# Nanobody variants against a Xenorhabdus DUF5405 domain-containing protein

Target sequence: MNESIILDPKDGVYITDTRFAVVTHEKHPGKRALLQVGTYDRRYSLVGWHDSDVSLVAELVNLHVSHIRHQMRSVDDYLNTVEVITRRCQAALNLLNPDTYGGIVV

Starting nanobody, numbered sequentially along its chain: EVQLVESGGGLVQPGGSLTLSCAASGFTFSSALLAWYRQAPGKKRELVAYIHDGGETGYMKSVKGRFTISRDNAKNSVYLQMNSLRAEDTAVYYCAAYSEITWRIYWGQGTLVTVSS

Modelled complex:
């Protein structure tokens, strides 16, 4: 059984410059999922459900860095990559759960 | 002082079009993740469309192909072009900006879109 068929991609937010997206779903309250997005067909496959933003970010960093590690030339490249991907992932998670981070009406 | 000011809402017939605009100030617009949300009476606020600082976009399935989000960094503005409007698109539409500097989401006051024959 392919769990990726159950998820509705309209709820997913892409993480810029990666092959991943994040989603929440009513069938999984209190959780968020990391999805891998197909390069050519934009289909989603489930990477995993997470109980926290930190757990999801850690998995994303691990998977993304492992995918591109041969392109890194220094520890500084690694640190910058981790920082950028972490910030982009948090931005996507904030779009899905805007009340979590104290929105400001202006 | 952060400001997000929506405009362009109104009454329109089914099949019609509207362009929503949101003028922003008080934060670094060019690096912000921008979005439109909507909330119909008695329903949860839902993400409609988003646009990353690099221009990558996403849409909820029911609006894809009908709505287009765009940004103009020179004018500090984000837009939602809404075509082929339906009664179920009736809602208050909110502009939102996520600042990666402050780690906060800023919300406009909303603009009402009513689609009714």
């Amino acid at each position: 059984m392919n769990e990726s068929i159950i998820l509705d991609p309209k709820d997913g937010v892409y993480i810029t410059d990666t092959r991943f997206a994040v989603v929440t779903h009513e069938k999984h309250p209190g959780k968020r999922a990391l999805l891998q997005v197909g390069t050519y067909d934009r289909r989603y496959s489930l990477v995993g459900w997470h109980d926290s933003d930190v757990s999801l970010v850690a998995e994303l960093v691990n998977l993304h860095v492992s995918h591109i590690r041969h392109q890194m030339r220094s520890v500084d490249d690694y640190l910058n990559t981790v920082e950028v991907i972490t910030r982009r992932c948090q931005a996507a998670l904030n779009l899905l759960n805007p009340d979590t981070y104290g929105g400001i009406v202006v | 002082e952060v400001q997000l000011v929506e405009s362009g809402g109104g009454l329109v017939q089914p099949g019609g079009s509207l362009t929503l605009s949101c003028a922003a100030s008080g934060f670094t617009f060019s690096s912000a993740l921008l979005a439109w949300y909507r909330q119909a009476p008695g329903k949860k606020r839902e993400l409609v469309a988003y646009i990353h600082d690099g221009g990558e976009t996403g849409y909820m399935k029911s609006v894809k192909g009908r709505f287009t989000i765009s940004r103009d960094n020179a004018k500090n503005s984000v837009y939602l072009q809404m075509n082929s409007l339906r009664a179920e698109d009736t809602a208050v539409y909110y502009c939102a900006a996520y600042s990666e500097i402050t780690w906060r989401i800023y919300w406009g006051q909303g603009t009402l879109v009513t689609v009714s024959s």

All structures and binding effects here are computed rather than measured, and may be mistaken.

## The binder's face against target Tyr14 and Leu95

Is A35Y/E56L/Y98N likely to hurt the interaction? Yes, it is predicted to, so the starting design remains the reference, the best design so far. Before the swaps, binder Ala35 grazes target Leu95, Glu56 rests against target Tyr14, and Tyr98 lies on target Ala91 and Asn94. The variant cannot be placed reliably, and no single swap can be blamed.

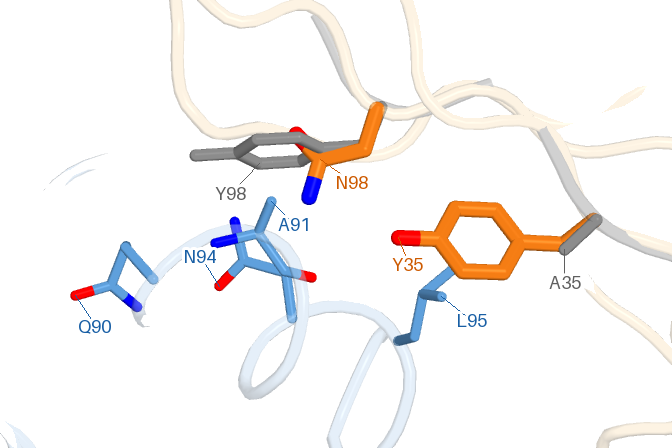
Y98N and A35Y overlaid on the reference pose near target Ala91, Asn94 and Leu95, with old side chains gray, new ones orange and target residues blue. Dashes in these pictures mark polar contacts in a single prediction; the text follows the consensus of the predictions, so the two can differ.

Does Y50L/I105L/Y106W make the binder stick better? No, predicted binding is worse. Binder Tyr50 contacts target Val13 and Leu95 and hydrogen-bonds to the backbone of target Tyr14, while binder Ile105 and Tyr106 both engage target Ile104. A leucine side chain cannot supply that hydrogen bond, but with three swaps and an uncertain pose, this is only one possible cause.

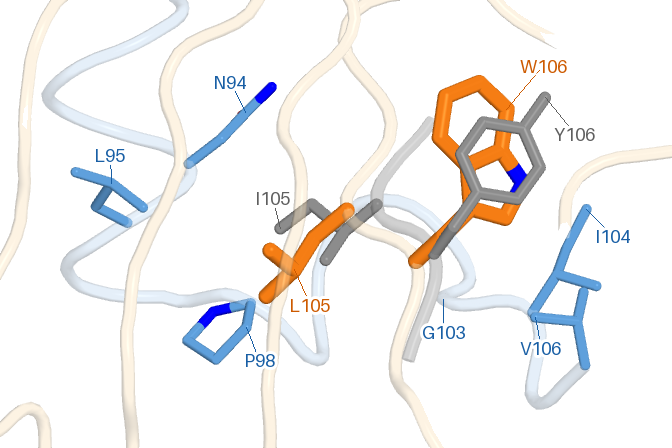
I105L and Y106W overlaid on the reference pose near target Asn94, Pro98 and Ile104.

Is Y50M alone a gain, a loss or a wash? A predicted loss. Methionine keeps hydrophobic character but gives up the tyrosine's ring and hydroxyl. Its placement is uncertain, though the result suggests that this site values aromatic packing, the bond to target Tyr14, or both.

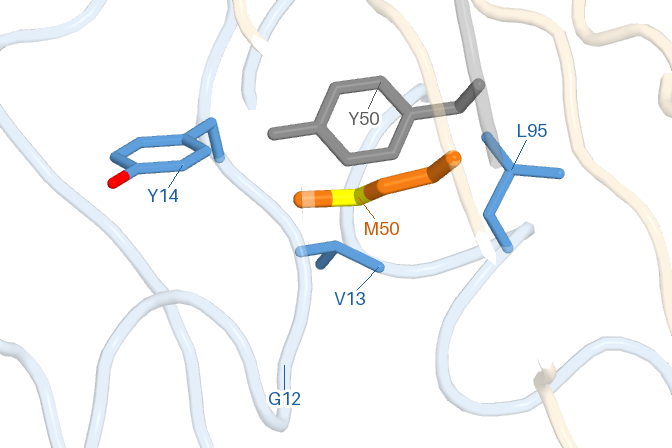
Y50M beside target Val13, Tyr14 and Leu95.

## CDR3 along the target's C-terminal tail

Does R104I reduce binding? Yes, it is expected to. Binder Arg104 lies against target Ile104, so a hydrophobic replacement might seem suitable. The variant has no dependable pose, but arginine's long, flexible chain and charged tip may suit the position better than a short, branched group.

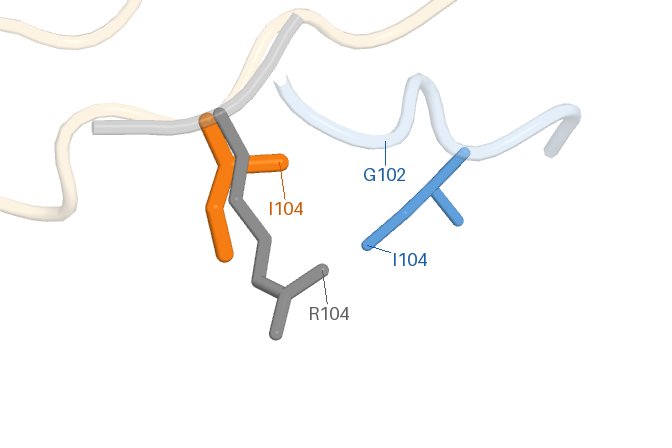
R104I overlaid on the reference pose near target Gly102 and Ile104.

How does R104W stack up against the reference? Behind it, in the prediction. Tryptophan offers target Ile104 a broad surface, but where it would settle is unclear. With two hydrophobic replacements of different sizes falling short, arginine's charge or flexibility plausibly matters.

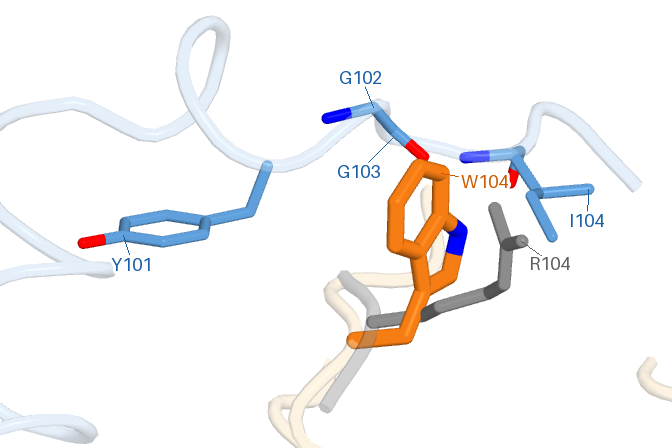
R104W overlaid on the reference pose near target Tyr101, Gly102 and Ile104.

Is Y106R likely to hurt the interaction? Yes, the modelled interaction weakens. Binder Tyr106 also leans on target Ile104. The arginine's contacts are unresolved, but an aromatic face is probably a better partner here for that nonpolar side chain.

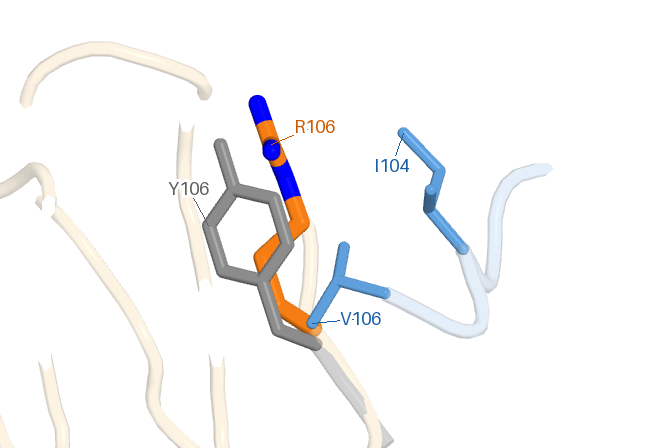
Y106R beside target Ile104 and Val106.

Does I105V improve the binder's grip? No, it is predicted to loosen it. Binder Ile105 sits against target Asn94 and shares a backbone hydrogen bond with target Ile104. Valine has the same backbone groups and one carbon fewer, so lost reach is a plausible cause, although no reliable structure confirms it.

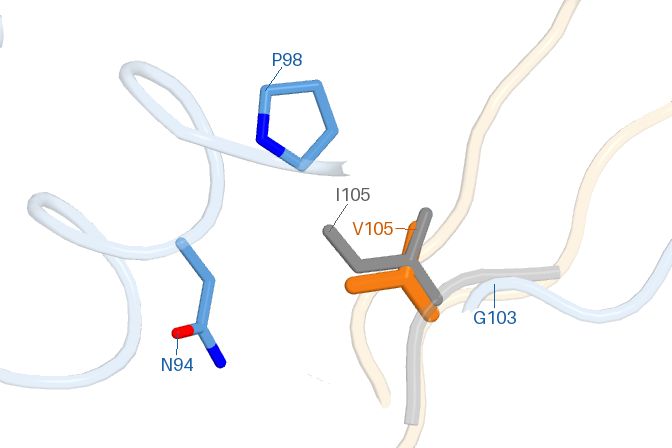
I105V overlaid on the reference pose near target Asn94, Pro98 and Gly103.

## The CDR2 flank and CDR3 beside the target helix

Is G58N a gain, a loss or a wash? A predicted wash, and the swap is not kept. Binder Gly58 has no consistent contact with the target, which may explain the tolerance. The asparagine's position is uncertain.

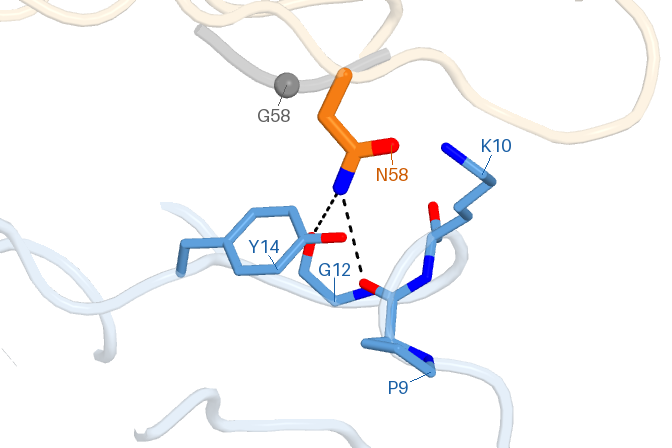
G58N near target Pro9, Lys10, Gly12 and Tyr14.

Does Y59F/Y98F/I105V reduce binding? Yes, computed binding falls. Binder Tyr59 only brushes target Lys10, while Tyr98 covers target Ala91 and Asn94. Both lose their hydroxyls, and the variant has no trustworthy pose. Since I105V is unfavorable alone, this trial says little about either phenylalanine.

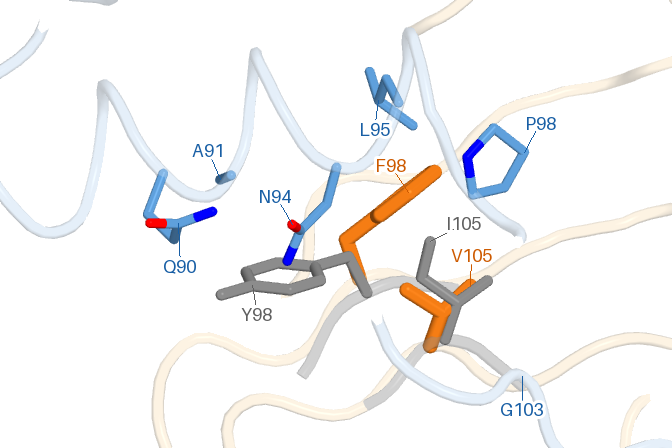
I105V and Y98F overlaid on the reference pose near target Ala91, Asn94 and Pro98.

How does W103Q compare with the reference? It comes out ahead in predicted binding and becomes the new reference. Binder Trp103 rests on target Arg87, whereas glutamine just grazes target Asn94. The contacts do not explain the gain, though a smaller polar residue may be easier to accommodate beside the helix.

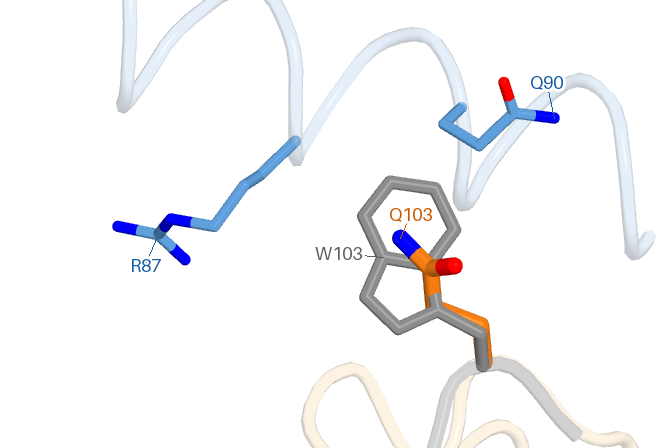
W103Q beside target Arg87 and Gln90.

Is E56Q/Y59Q/I105M likely to hurt the interaction? No, it is predicted to help, and all three swaps join W103Q in the reference. Binder Met105 keeps the backbone bond to target Ile104 and reaches target Leu95, where isoleucine met target Asn94 and Pro98. Binder Gln56 only skims target Tyr14, and Gln59 skims target Lys10 and Asp11.

Elsewhere, binder Tyr50 and Lys61 gain hydrogen bonds to target Gly12 and Asp11, while binder Tyr98 and Gln109 lose theirs to target Asn94 and Val106. Methionine's reach or the removal of a negative charge may help, but neither is tested alone.

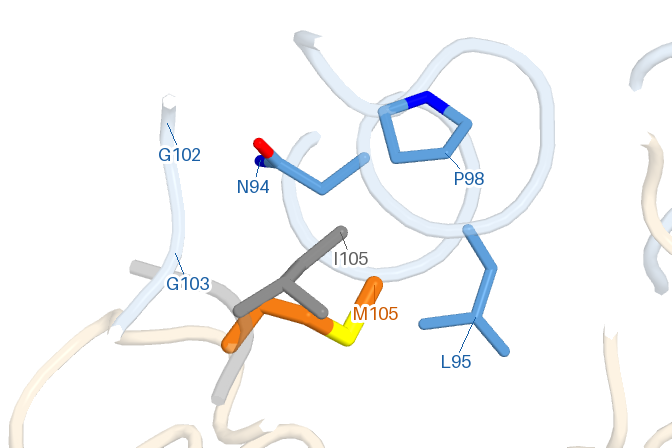
I105M among target Asn94, Leu95 and Pro98.

## Between the target's N-terminal loop and helix

Does H52W make the binder stick better? Yes, predicted binding improves greatly, and the swap enters the reference. Binder His52 contacts and hydrogen-bonds to target Tyr14 and Thr16. Tryptophan keeps the bond to the Tyr14 backbone and spreads across target Ile15 and Thr16 in the loop and Arg88, Ala91 and Ala92 in the helix. Its larger ring system appears to bridge the two while still offering an NH donor.

Nearby, binder Asp53 gains a salt bridge to target Arg88 and binder Gln56 a hydrogen bond to target Thr16, although the recently gained bonds to target Gly12 and Asp11 disappear.

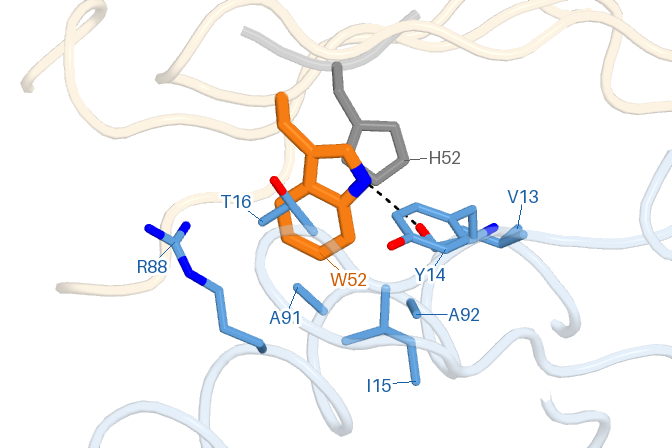
H52W among target Tyr14, Ile15, Thr16, Arg88, Ala91 and Ala92.

Is W52F a gain, a loss or a wash? A large predicted loss. Phenylalanine retains only target Thr16 and Arg88 and has no donor for the Tyr14 backbone. Binder Leu33 and Ala35 also part from target Leu95, and binder Gln56 loses its bond to target Thr16. Aromatic character alone seems insufficient without tryptophan's size and NH.

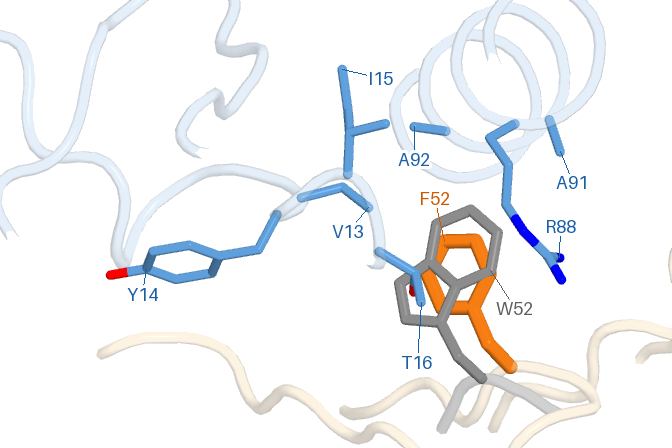
W52F among target Tyr14, Thr16, Arg88 and Ala92.

Does L33Y reduce binding? Yes, according to the prediction. Binder Leu33, in CDR1, touches target Ala91 and Leu95, but tyrosine keeps only Ala91. Binder Ala35 and Tyr50 also lose target Leu95, and binder Asp53 loses its salt bridge. The bulkier ring may push the helix away, at a cost that new contacts elsewhere do not repay.

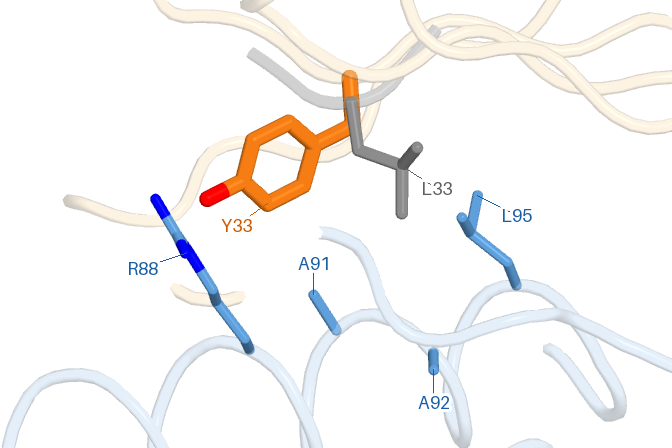
L33Y beside target Arg88, Ala91 and Leu95.

How does W52F/Q56E/Y98V stack up against the reference? It is predicted to fall behind. Binder Phe52 contacts target Val13, Ile15, Thr16 and Arg88 but lacks the bond to Tyr14. Binder Glu56 still bonds to target Thr16, yet brings negative charge close to target Asp17, while binder Val98 adds contact with target Leu95. W52F is a likely contributor given its result alone, and charge repulsion may also play a part.

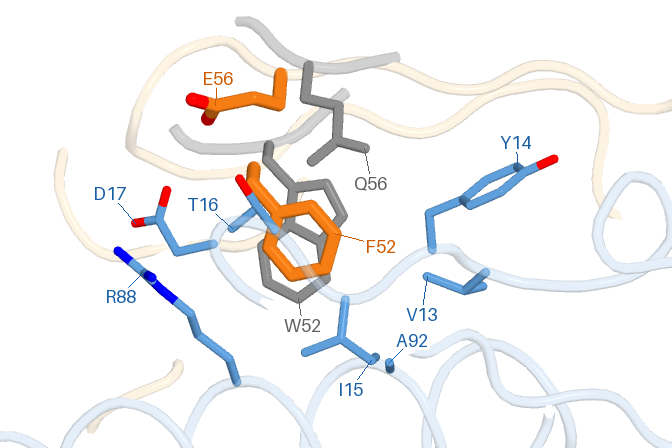
W52F and Q56E near target Tyr14, Thr16, Asp17 and Arg88.

## Around target Leu95

Is Y98V alone likely to hurt the interaction? No, predicted binding stays about the same, and the reference keeps Tyr98. Valine preserves contact with target Ala91 and Asn94 and adds Leu95, while binder Gln103 gains hydrogen bonds to the helix backbone. However, binder Trp52, Glu100 and Arg104 lose their packing against target Ala91, Arg87 and Ile104, respectively. These changes appear to cancel.

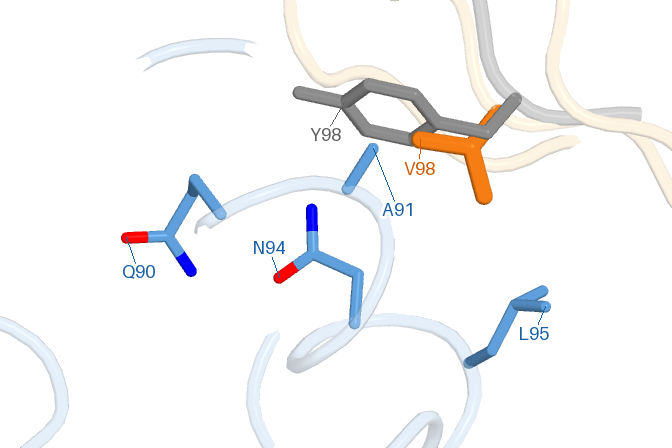
Y98V beside target Ala91, Asn94 and Leu95.

Does Y50W/D53Q/Q103Y make the binder hold more tightly? No, it is expected to bind less well. Binder Trp50 still meets target Val13 and Leu95 but loses the bond to the Tyr14 backbone, and binder Gln53 gives up the salt bridge to target Arg88. Binder Tyr103 gains packing and a hydrogen bond with target Arg87. The lost polar contacts may outweigh that addition, though the swaps cannot be separated.

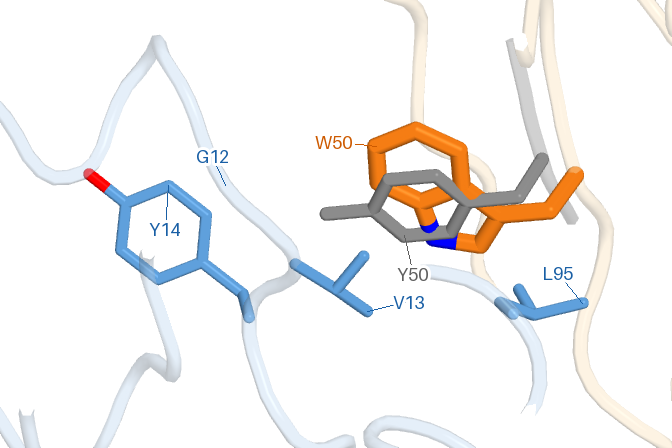
Y50W beside target Val13, Tyr14 and Leu95.

## The whole interface

The best design overall carries H52W/E56Q/Y59Q/W103Q/I105M and is predicted to bind far better than the start.

Its sequence: EVQLVESGGGLVQPGGSLTLSCAASGFTFSSALLAWYRQAPGKKRELVAYIWDGGQTGQMKSVKGRFTISRDNAKNSVYLQMNSLRAEDTAVYYCAAYSEITQRMYWGQGTLVTVSS

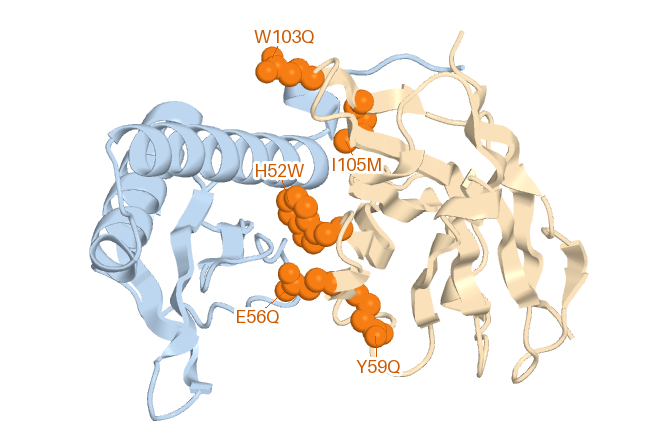
The final complex, with the target pale blue, the binder pale orange and side chains that differ from the start shown as orange spheres.

The predictions favor a binder that holds the target's N-terminal loop, helix and tail together. The clearest preference is for tryptophan at binder position 52, spanning loop and helix, with Tyr50 also bonding to the backbone of target Tyr14. Compact binder Leu33 and Ala35 fit against target Leu95, and acidic Asp53 and Glu100 pair with target Arg88.

Along the tail, the predictions favor keeping binder Arg104 and Tyr106 against target Ile104, while binder Met105 and Trp107 supply backbone hydrogen bonds. Glutamine is preferred to tryptophan at binder position 103, and position 98 accepts tyrosine or valine. Binder Gln56, Gln59 and Met105 are supported only as a group.

The binder swaps to avoid, on these predictions, are phenylalanine at 52, methionine at 50, tyrosine at 33, isoleucine or tryptophan at 104, valine at 105 and arginine at 106.